Replacements in a minibinder against a MazF family protein

The surface covered by the binder spans helices, strands and loops of a MazF family transcriptional regulator from Pseudomonadota. The binder has 74 residues and meets this surface with two helices. All structures and outcomes here come from computed predictions rather than from measurement.

Target sequence: MERLIRGGIHLARLDPAKGAEIGKLRPVALLSAPEILEIDSPLLFVCPLSSRSEPRYASLHVPLSPRDDLKAESFALVEHCRAISRTRLCGPPIARLTESEIEVVLHRLMRLVGL

Starting binder sequence: NEEGLSEYDREFLREAREQKKENREEEKLARRMVREYAANPESTPRQKRKLRMVLEQLLLAKRVAAVMRRIFLS

Predicted complex (target, then binder):
Amino acid sequence: MERLIRGGIHLARLDPAKGAEIGKLRPVALLSAPEILEIDSPLLFVCPLSSRSEPRYASLHVPLSPRDDLKAESFALVEHCRAISRTRLCGPPIARLTESEIEVVLHRLMRLVGL
Amino acid sequence: NEEGLSEYDREFLREAREQKKENREEEKLARRMVREYAANPESTPRQKRKLRMVLEQLLLAKRVAAVMRRIFLS
């Protein structure tokens, strides 16, 4: 498997597993520190993406233009940031955040949690 | 009081409850990783810092969830 890179966007299984059906795949952006990615950590910190932005939380949603295999305008949902198992990632990256976009996401995350 | 919440807020809270179950599994993975590195008698200060970063990542995820729950319940 290719080395994971901060800002890489991957499809991931975020739905709880129930029965034999495969859960819905959703794009997520990797936010884990490069040091964590270098050691092949089983745990990754991610920001899920959505094609929709809820107006009440728009200040936490970072707009992303279409790029590579991310075909539609999307939003990084900072309030949904979470840790997931590495095994939930499905396939190679489909796109990547720019450095500027990573900085905005991390800044809004730090303000959300009071750091 | 969930009565004053929008559909978006209610769905978010439902997902947060499901994510809480997953957070327990992810905590087990993080604790297993810490145990595996600690069991290596040659663990260096650099390796210990990397373990700490993994745990801090989990704690950050828990803090985001707690903050959002307080926002929905306020």

Numbered positions always belong to the binder, whereas a letter joined to a number, such as F45, denotes a target residue. Each mutant is made from and compared with the working design, the best sequence up to that point.

The first mutant carries M to R at position 68, in the second helix, where methionine rests against target E79 and L112. The replacement is predicted to strongly disfavor binding. No reliable pose emerges, but a charged group probably suits the nonpolar L112 poorly, even with an acid nearby.

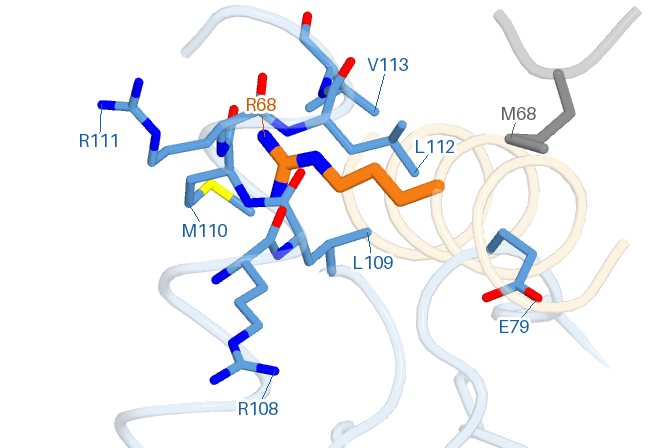
M to R at position 68, overlaid on the earlier pose, with the old side chain gray, the new one orange and target residues, including E79 and L112, blue. Each close-up shows one of several predicted models, with close polar atoms joined by dashes; some don't hold up in repeat predictions, and the text doesn't count them.

V to N at position 64 alters a second-helix contact with V113. The predicted interface is far worse than that of the working design. The mutant cannot be placed with confidence; a polar amide may be costly to bury here.

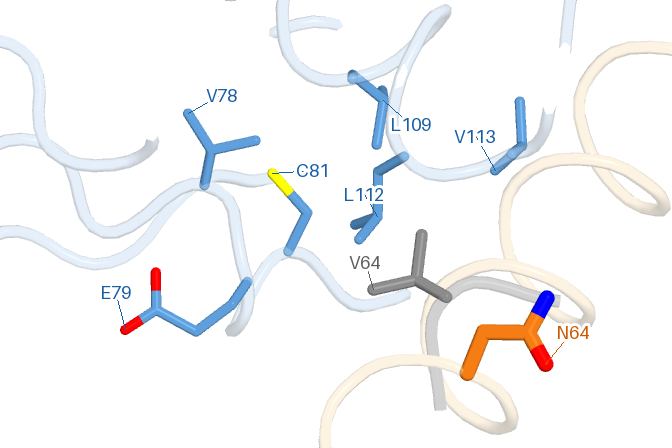
V to N at position 64, with target L109, L112 and V113.

L to S at position 60 accompanies V to R at position 64. The leucine touches F45, L109 and V113, and the valine touches V113. Predicted affinity declines steeply. The pose is uncertain and the two effects are inseparable, although both replacements put polar groups against a hydrophobic patch.

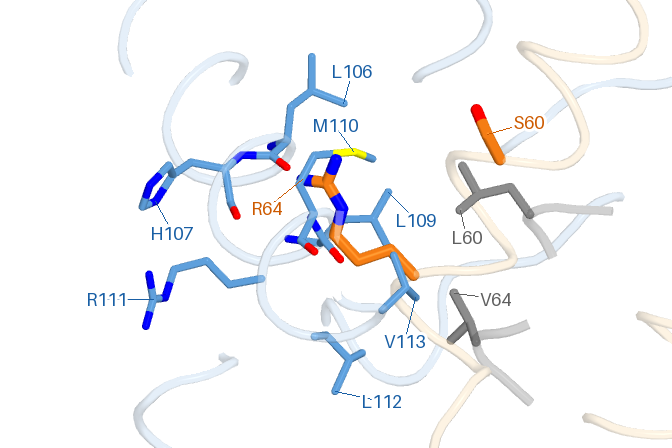
L to S at position 60 and V to R at position 64, overlaid on the earlier pose near target L109 and V113.

The next mutant combines M to V at position 53, Q to F at position 57 and V to I at position 67. The methionine touches E35 and I36, the glutamine hydrogen-bonds to S32 and lies against I36 and F45, and the valine meets L112. Modelling suggests poorer binding. Without a dependable pose, the cause remains open.

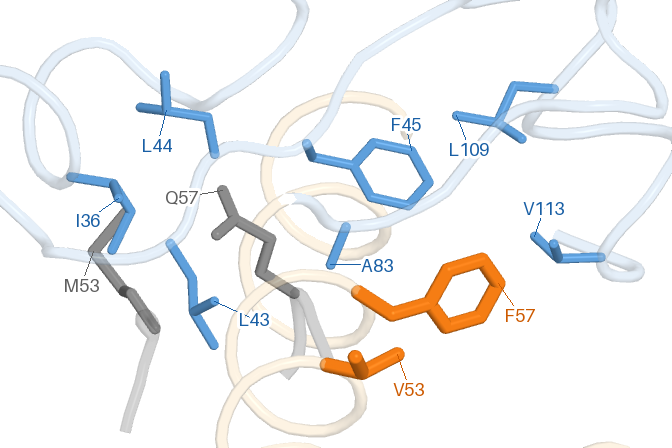
Q to F at position 57 and M to V at position 53, with target I36 and F45.

M to I at position 33, a first-helix contact with P42, is paired with Q to K at position 57, the partner of S32. The mutant is predicted to be strongly affinity-lowering. Its placement is unresolved, and neither replacement can be blamed alone.

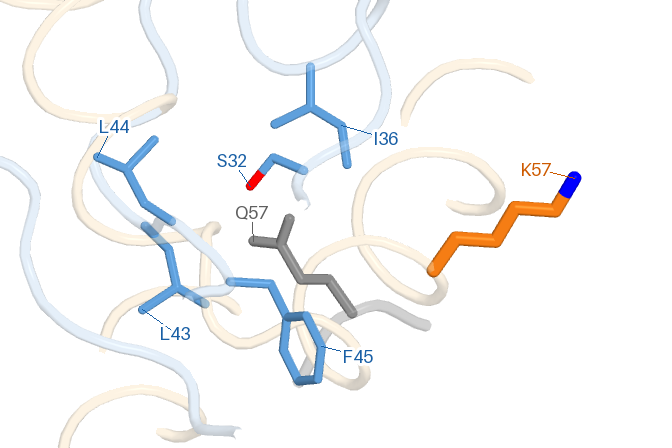
Q to K at position 57, overlaid on the earlier pose near target S32, I36 and F45.

V to A at position 64 shortens the side chain that meets V113. This is predicted to disfavor binding, though less than asparagine does. The pose is again unreliable, but the position appears to need bulk as well as nonpolar character.

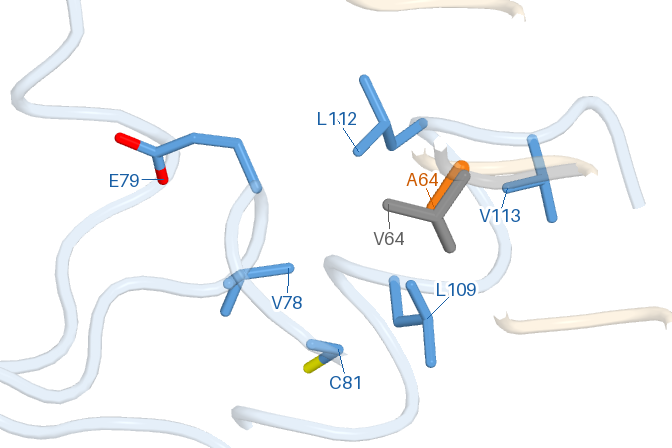
V to A at position 64, with target L109, L112 and V113.

E to F at position 26 replaces a first-helix acid lying against L43. The predicted interface is better, and the mutant becomes the working design. The ring keeps L43 and reaches A83, I84 and S85, probably suiting these largely nonpolar strand residues better than a carboxylate does. Elsewhere, position 15 gains a salt bridge to R82 but nears the like-charged D15, and position 33 leaves P42.

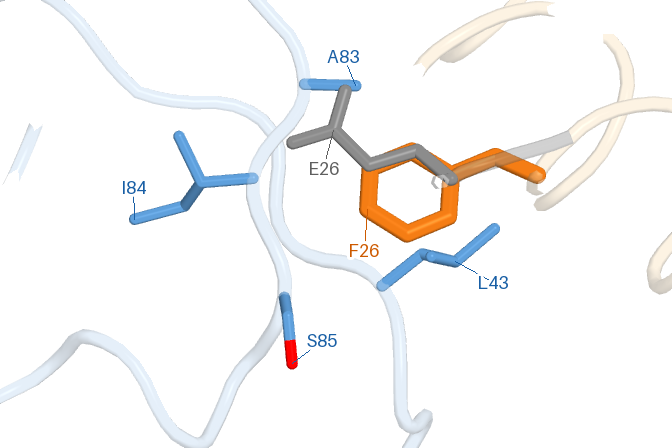
E to F at position 26, with target L43, A83, I84 and S85.

R to H at position 63 replaces a second-helix arginine that touches V113 and hydrogen-bonds to its backbone. Predicted affinity declines. Histidine keeps the contact but loses the bond, plausibly for lack of reach, and position 19 parts from R82.

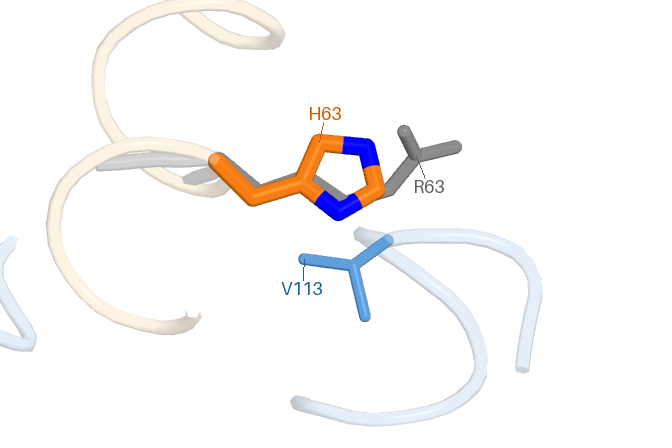
R to H at position 63, with target V113.

L to V at position 58 trims a second-helix residue that now only grazes A83. Modelling suggests much better binding, and the replacement is kept. Valine merely brushes L43 and A83, which hardly explains the gain. The smaller side chain may let the first helix settle, since position 29 now meets L43 and position 33 regains P42, although position 26 loses S85.

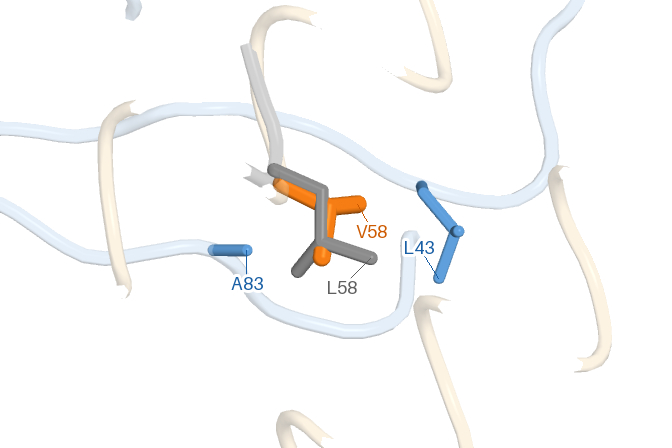
L to V at position 58, with target L43 and A83.

R to T at position 63, V to I at position 64 and I to M at position 71 come together. The arginine bonds to V113 and touches L115, the valine meets V113, and the isoleucine skims R56 and L112. The predicted influence on binding is neutral, so the working design stands. Isoleucine at position 64 reaches F45, E79, C81 and L109, threonine loses the backbone bond, and methionine stays peripheral. Gains and losses may cancel.

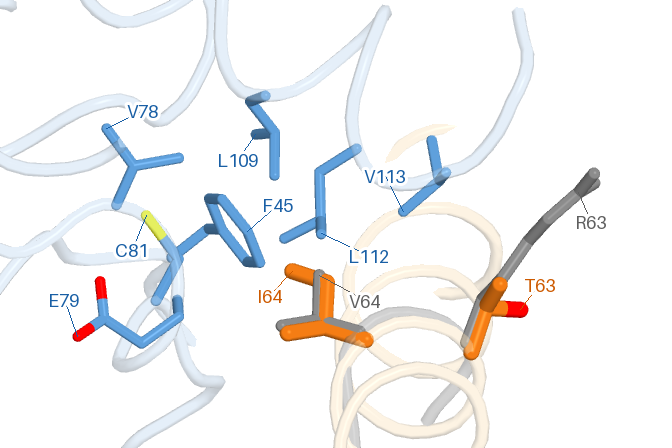
V to I at position 64 and R to T at position 63, with target F45, C81, L109 and V113.

Another mutant carries F to Y at position 12, K to A at position 50 and Q to E at position 57. The phenylalanine lies on E79 and H80, the lysine touches E35 and I39 and pairs with E38, and the glutamine bonds to S32 and the L43 backbone. The predicted interface is better, and all three are carried forward. Tyrosine adds a hydrogen bond to the E79 backbone, alanine retains E35 and I39 without the salt bridge, and glutamate bonds to S32 and the A33 backbone. The new bonds may help, but no replacement is tested alone.

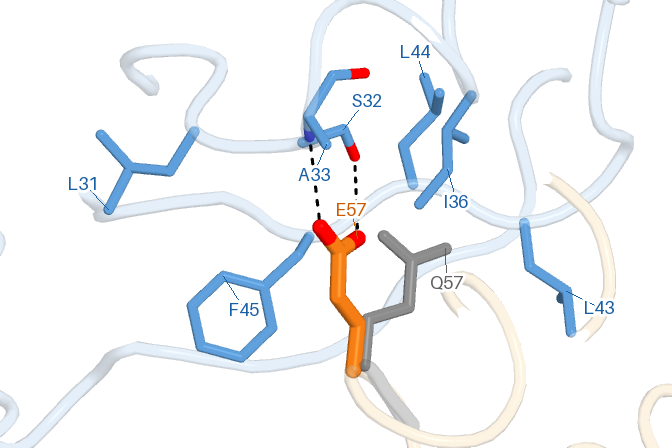
Q to E at position 57, with target S32, A33 and L43.

A to Y at position 30 joins E to Q at position 57 and R to L at position 63. The alanine scarcely reaches L43, the glutamate bonds to S32 and A33, and the arginine bonds to V113. Predicted affinity falls. Tyrosine rests on L43, glutamine trades the A33 backbone for that of L43, and leucine cannot bond to V113. Positions 26 and 29 lose strand contacts, so crowding by tyrosine may contribute.

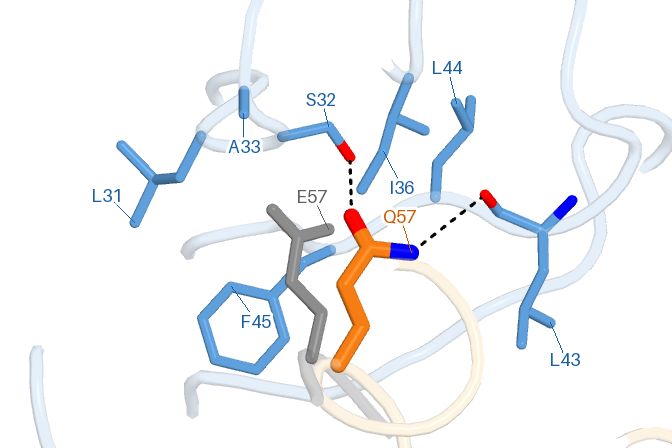
E to Q at position 57, with target S32, A33 and L43.

L to A at position 51 and F to I at position 72 shrink second-helix residues resting on I39 and Y57, respectively. Modelling suggests better binding, and both enter the working design. Each new side chain makes only glancing contact, while positions 29, 37 and 46 gain P42, I39 and E35, respectively. Less bulk may allow the helices to seat better.

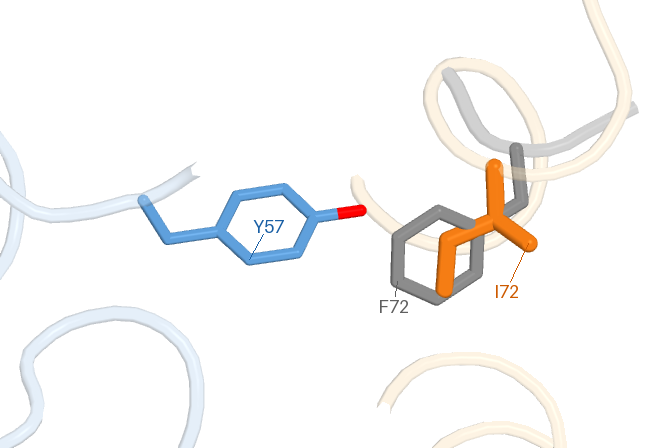
F to I at position 72, with target Y57.

E to K at position 57 reverses the charge of the residue bonded to S32 and A33. The mutant is predicted to be affinity-preserving and is not adopted. Lysine touches only F45, so those bonds appear dispensable here. The earlier decline involving this lysine may reflect its companion at position 33 or the different background.

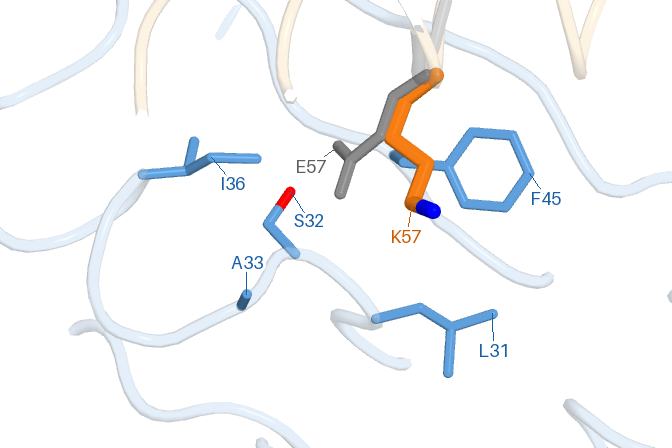
E to K at position 57, with target S32, A33 and F45.

I to R at position 71 changes a residue in faint contact with R56, Y57 and L112. Its predicted influence on binding is neutral, and isoleucine stays. Arginine only skims Y57, L60 and L112, consistent with a tolerant position at the rim.

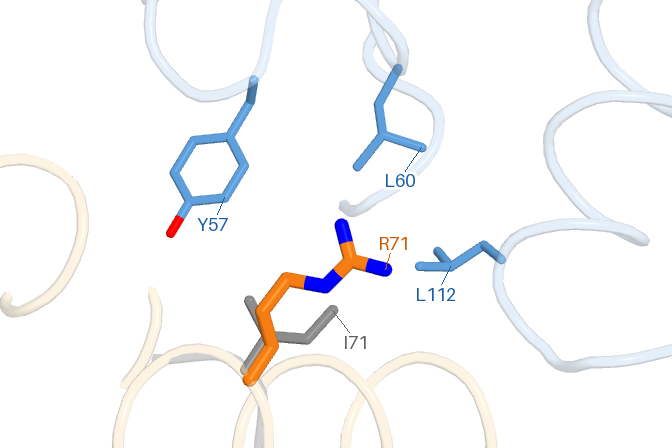
I to R at position 71, with target Y57, L60 and L112.

L to F at position 29 comes with M to I at position 53 and E to F at position 57. The leucine covers P42 and L43, the methionine touches A33, E35 and I36, and the glutamate bonds to S32 and A33. The predicted interface is worse. Position 29 keeps its partners, position 53 loses E35, and the ring at position 57 spreads over I36, L43, L44, F45 and A83 without hydrogen bonds. Positions 33, 37 and 46 lose contacts, perhaps because added bulk disturbs the fit.

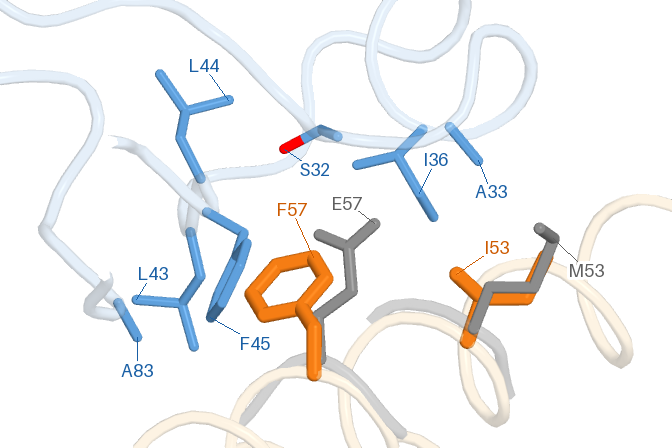
E to F at position 57 and M to I at position 53, with target I36, L43 and F45.

D to E at position 9 is paired with L to Q at position 29, both in the first helix. The aspartate forms a salt bridge with R56 and a hydrogen bond with Y57, and the leucine covers P42 and L43. Predicted affinity shows no clear departure from the working design, which is retained. Glutamate preserves both polar interactions and glutamine still meets L43, which may explain the tolerance.

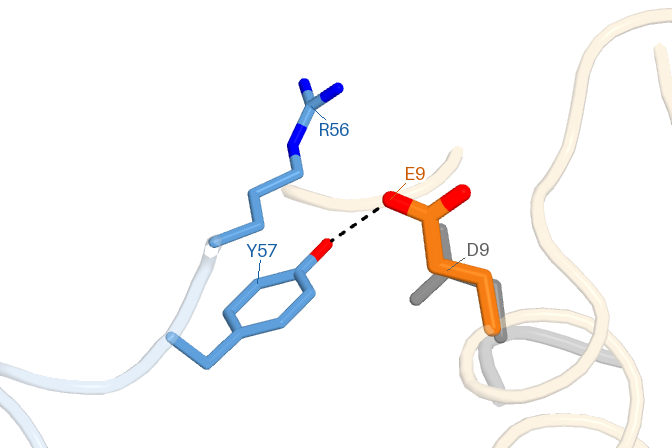
D to E at position 9, with target R56 and Y57.

E to M at position 15 and R to K at position 49 alter the salt-bridge partners of R82 and E35, respectively. Modelling suggests essentially unchanged binding, and neither is kept. Methionine only brushes H80 and R82, while lysine maintains the bridge to E35. Position 46 also pairs with E35, possibly offsetting the lost bridge.

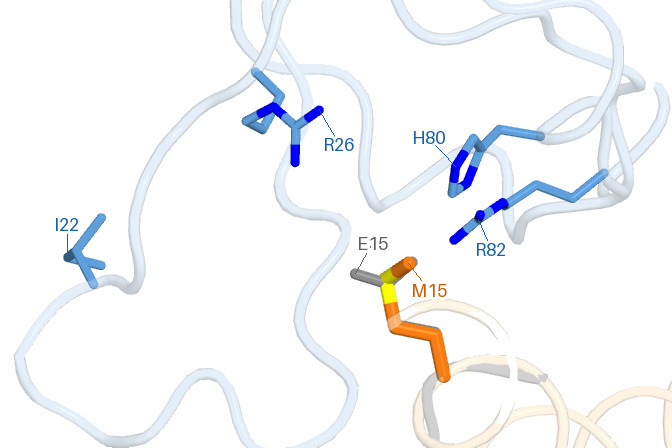
E to M at position 15, with target H80 and R82.

The best design overall is the working design established by the replacements at positions 51 and 72. It differs from the start by Y at position 12, F at 26, A at 50 and 51, E at 57, V at 58 and I at 72. Its interface is modelled with confidence, and its predicted binding is far better than that of the start.

Final binder sequence: NEEGLSEYDREYLREAREQKKENREFEKLARRMVREYAANPESTPRQKRAARMVLEEVLLAKRVAAVMRRIILS

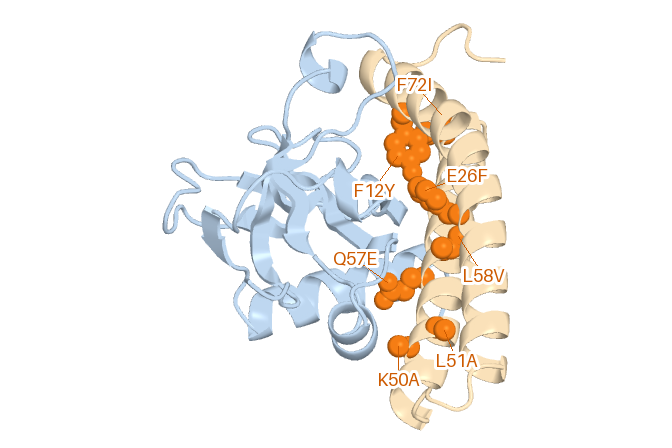
The final complex, with the target pale blue, the binder pale orange and side chains that differ from the start as orange spheres.

The predictions favor nonpolar side chains at binder positions 60, 64 and 68 against the target patch formed by F45, L112 and V113. Polar or undersized residues at position 64 and arginine at position 68 are best avoided, while position 60 is tested only in combination. They also favor phenylalanine at position 26 over L43, A83 and I84, a compact valine at position 58, and arginine at position 63 to reach the V113 backbone.

Around this core, the favored design keeps an acid at position 9 for R56 and Y57, tyrosine at position 12 beside E79 and H80, and reduced bulk at positions 50, 51 and 72, although these preferences rest on combined replacements. Position 57 accepts a long polar side chain of either charge in the final background, and position 71 is permissive. Mutants with aromatic rings at positions 30 or 57, always alongside other changes, are predicted to bind less well, suggesting that added bulk helps only where the neighboring helices can still lie against the target.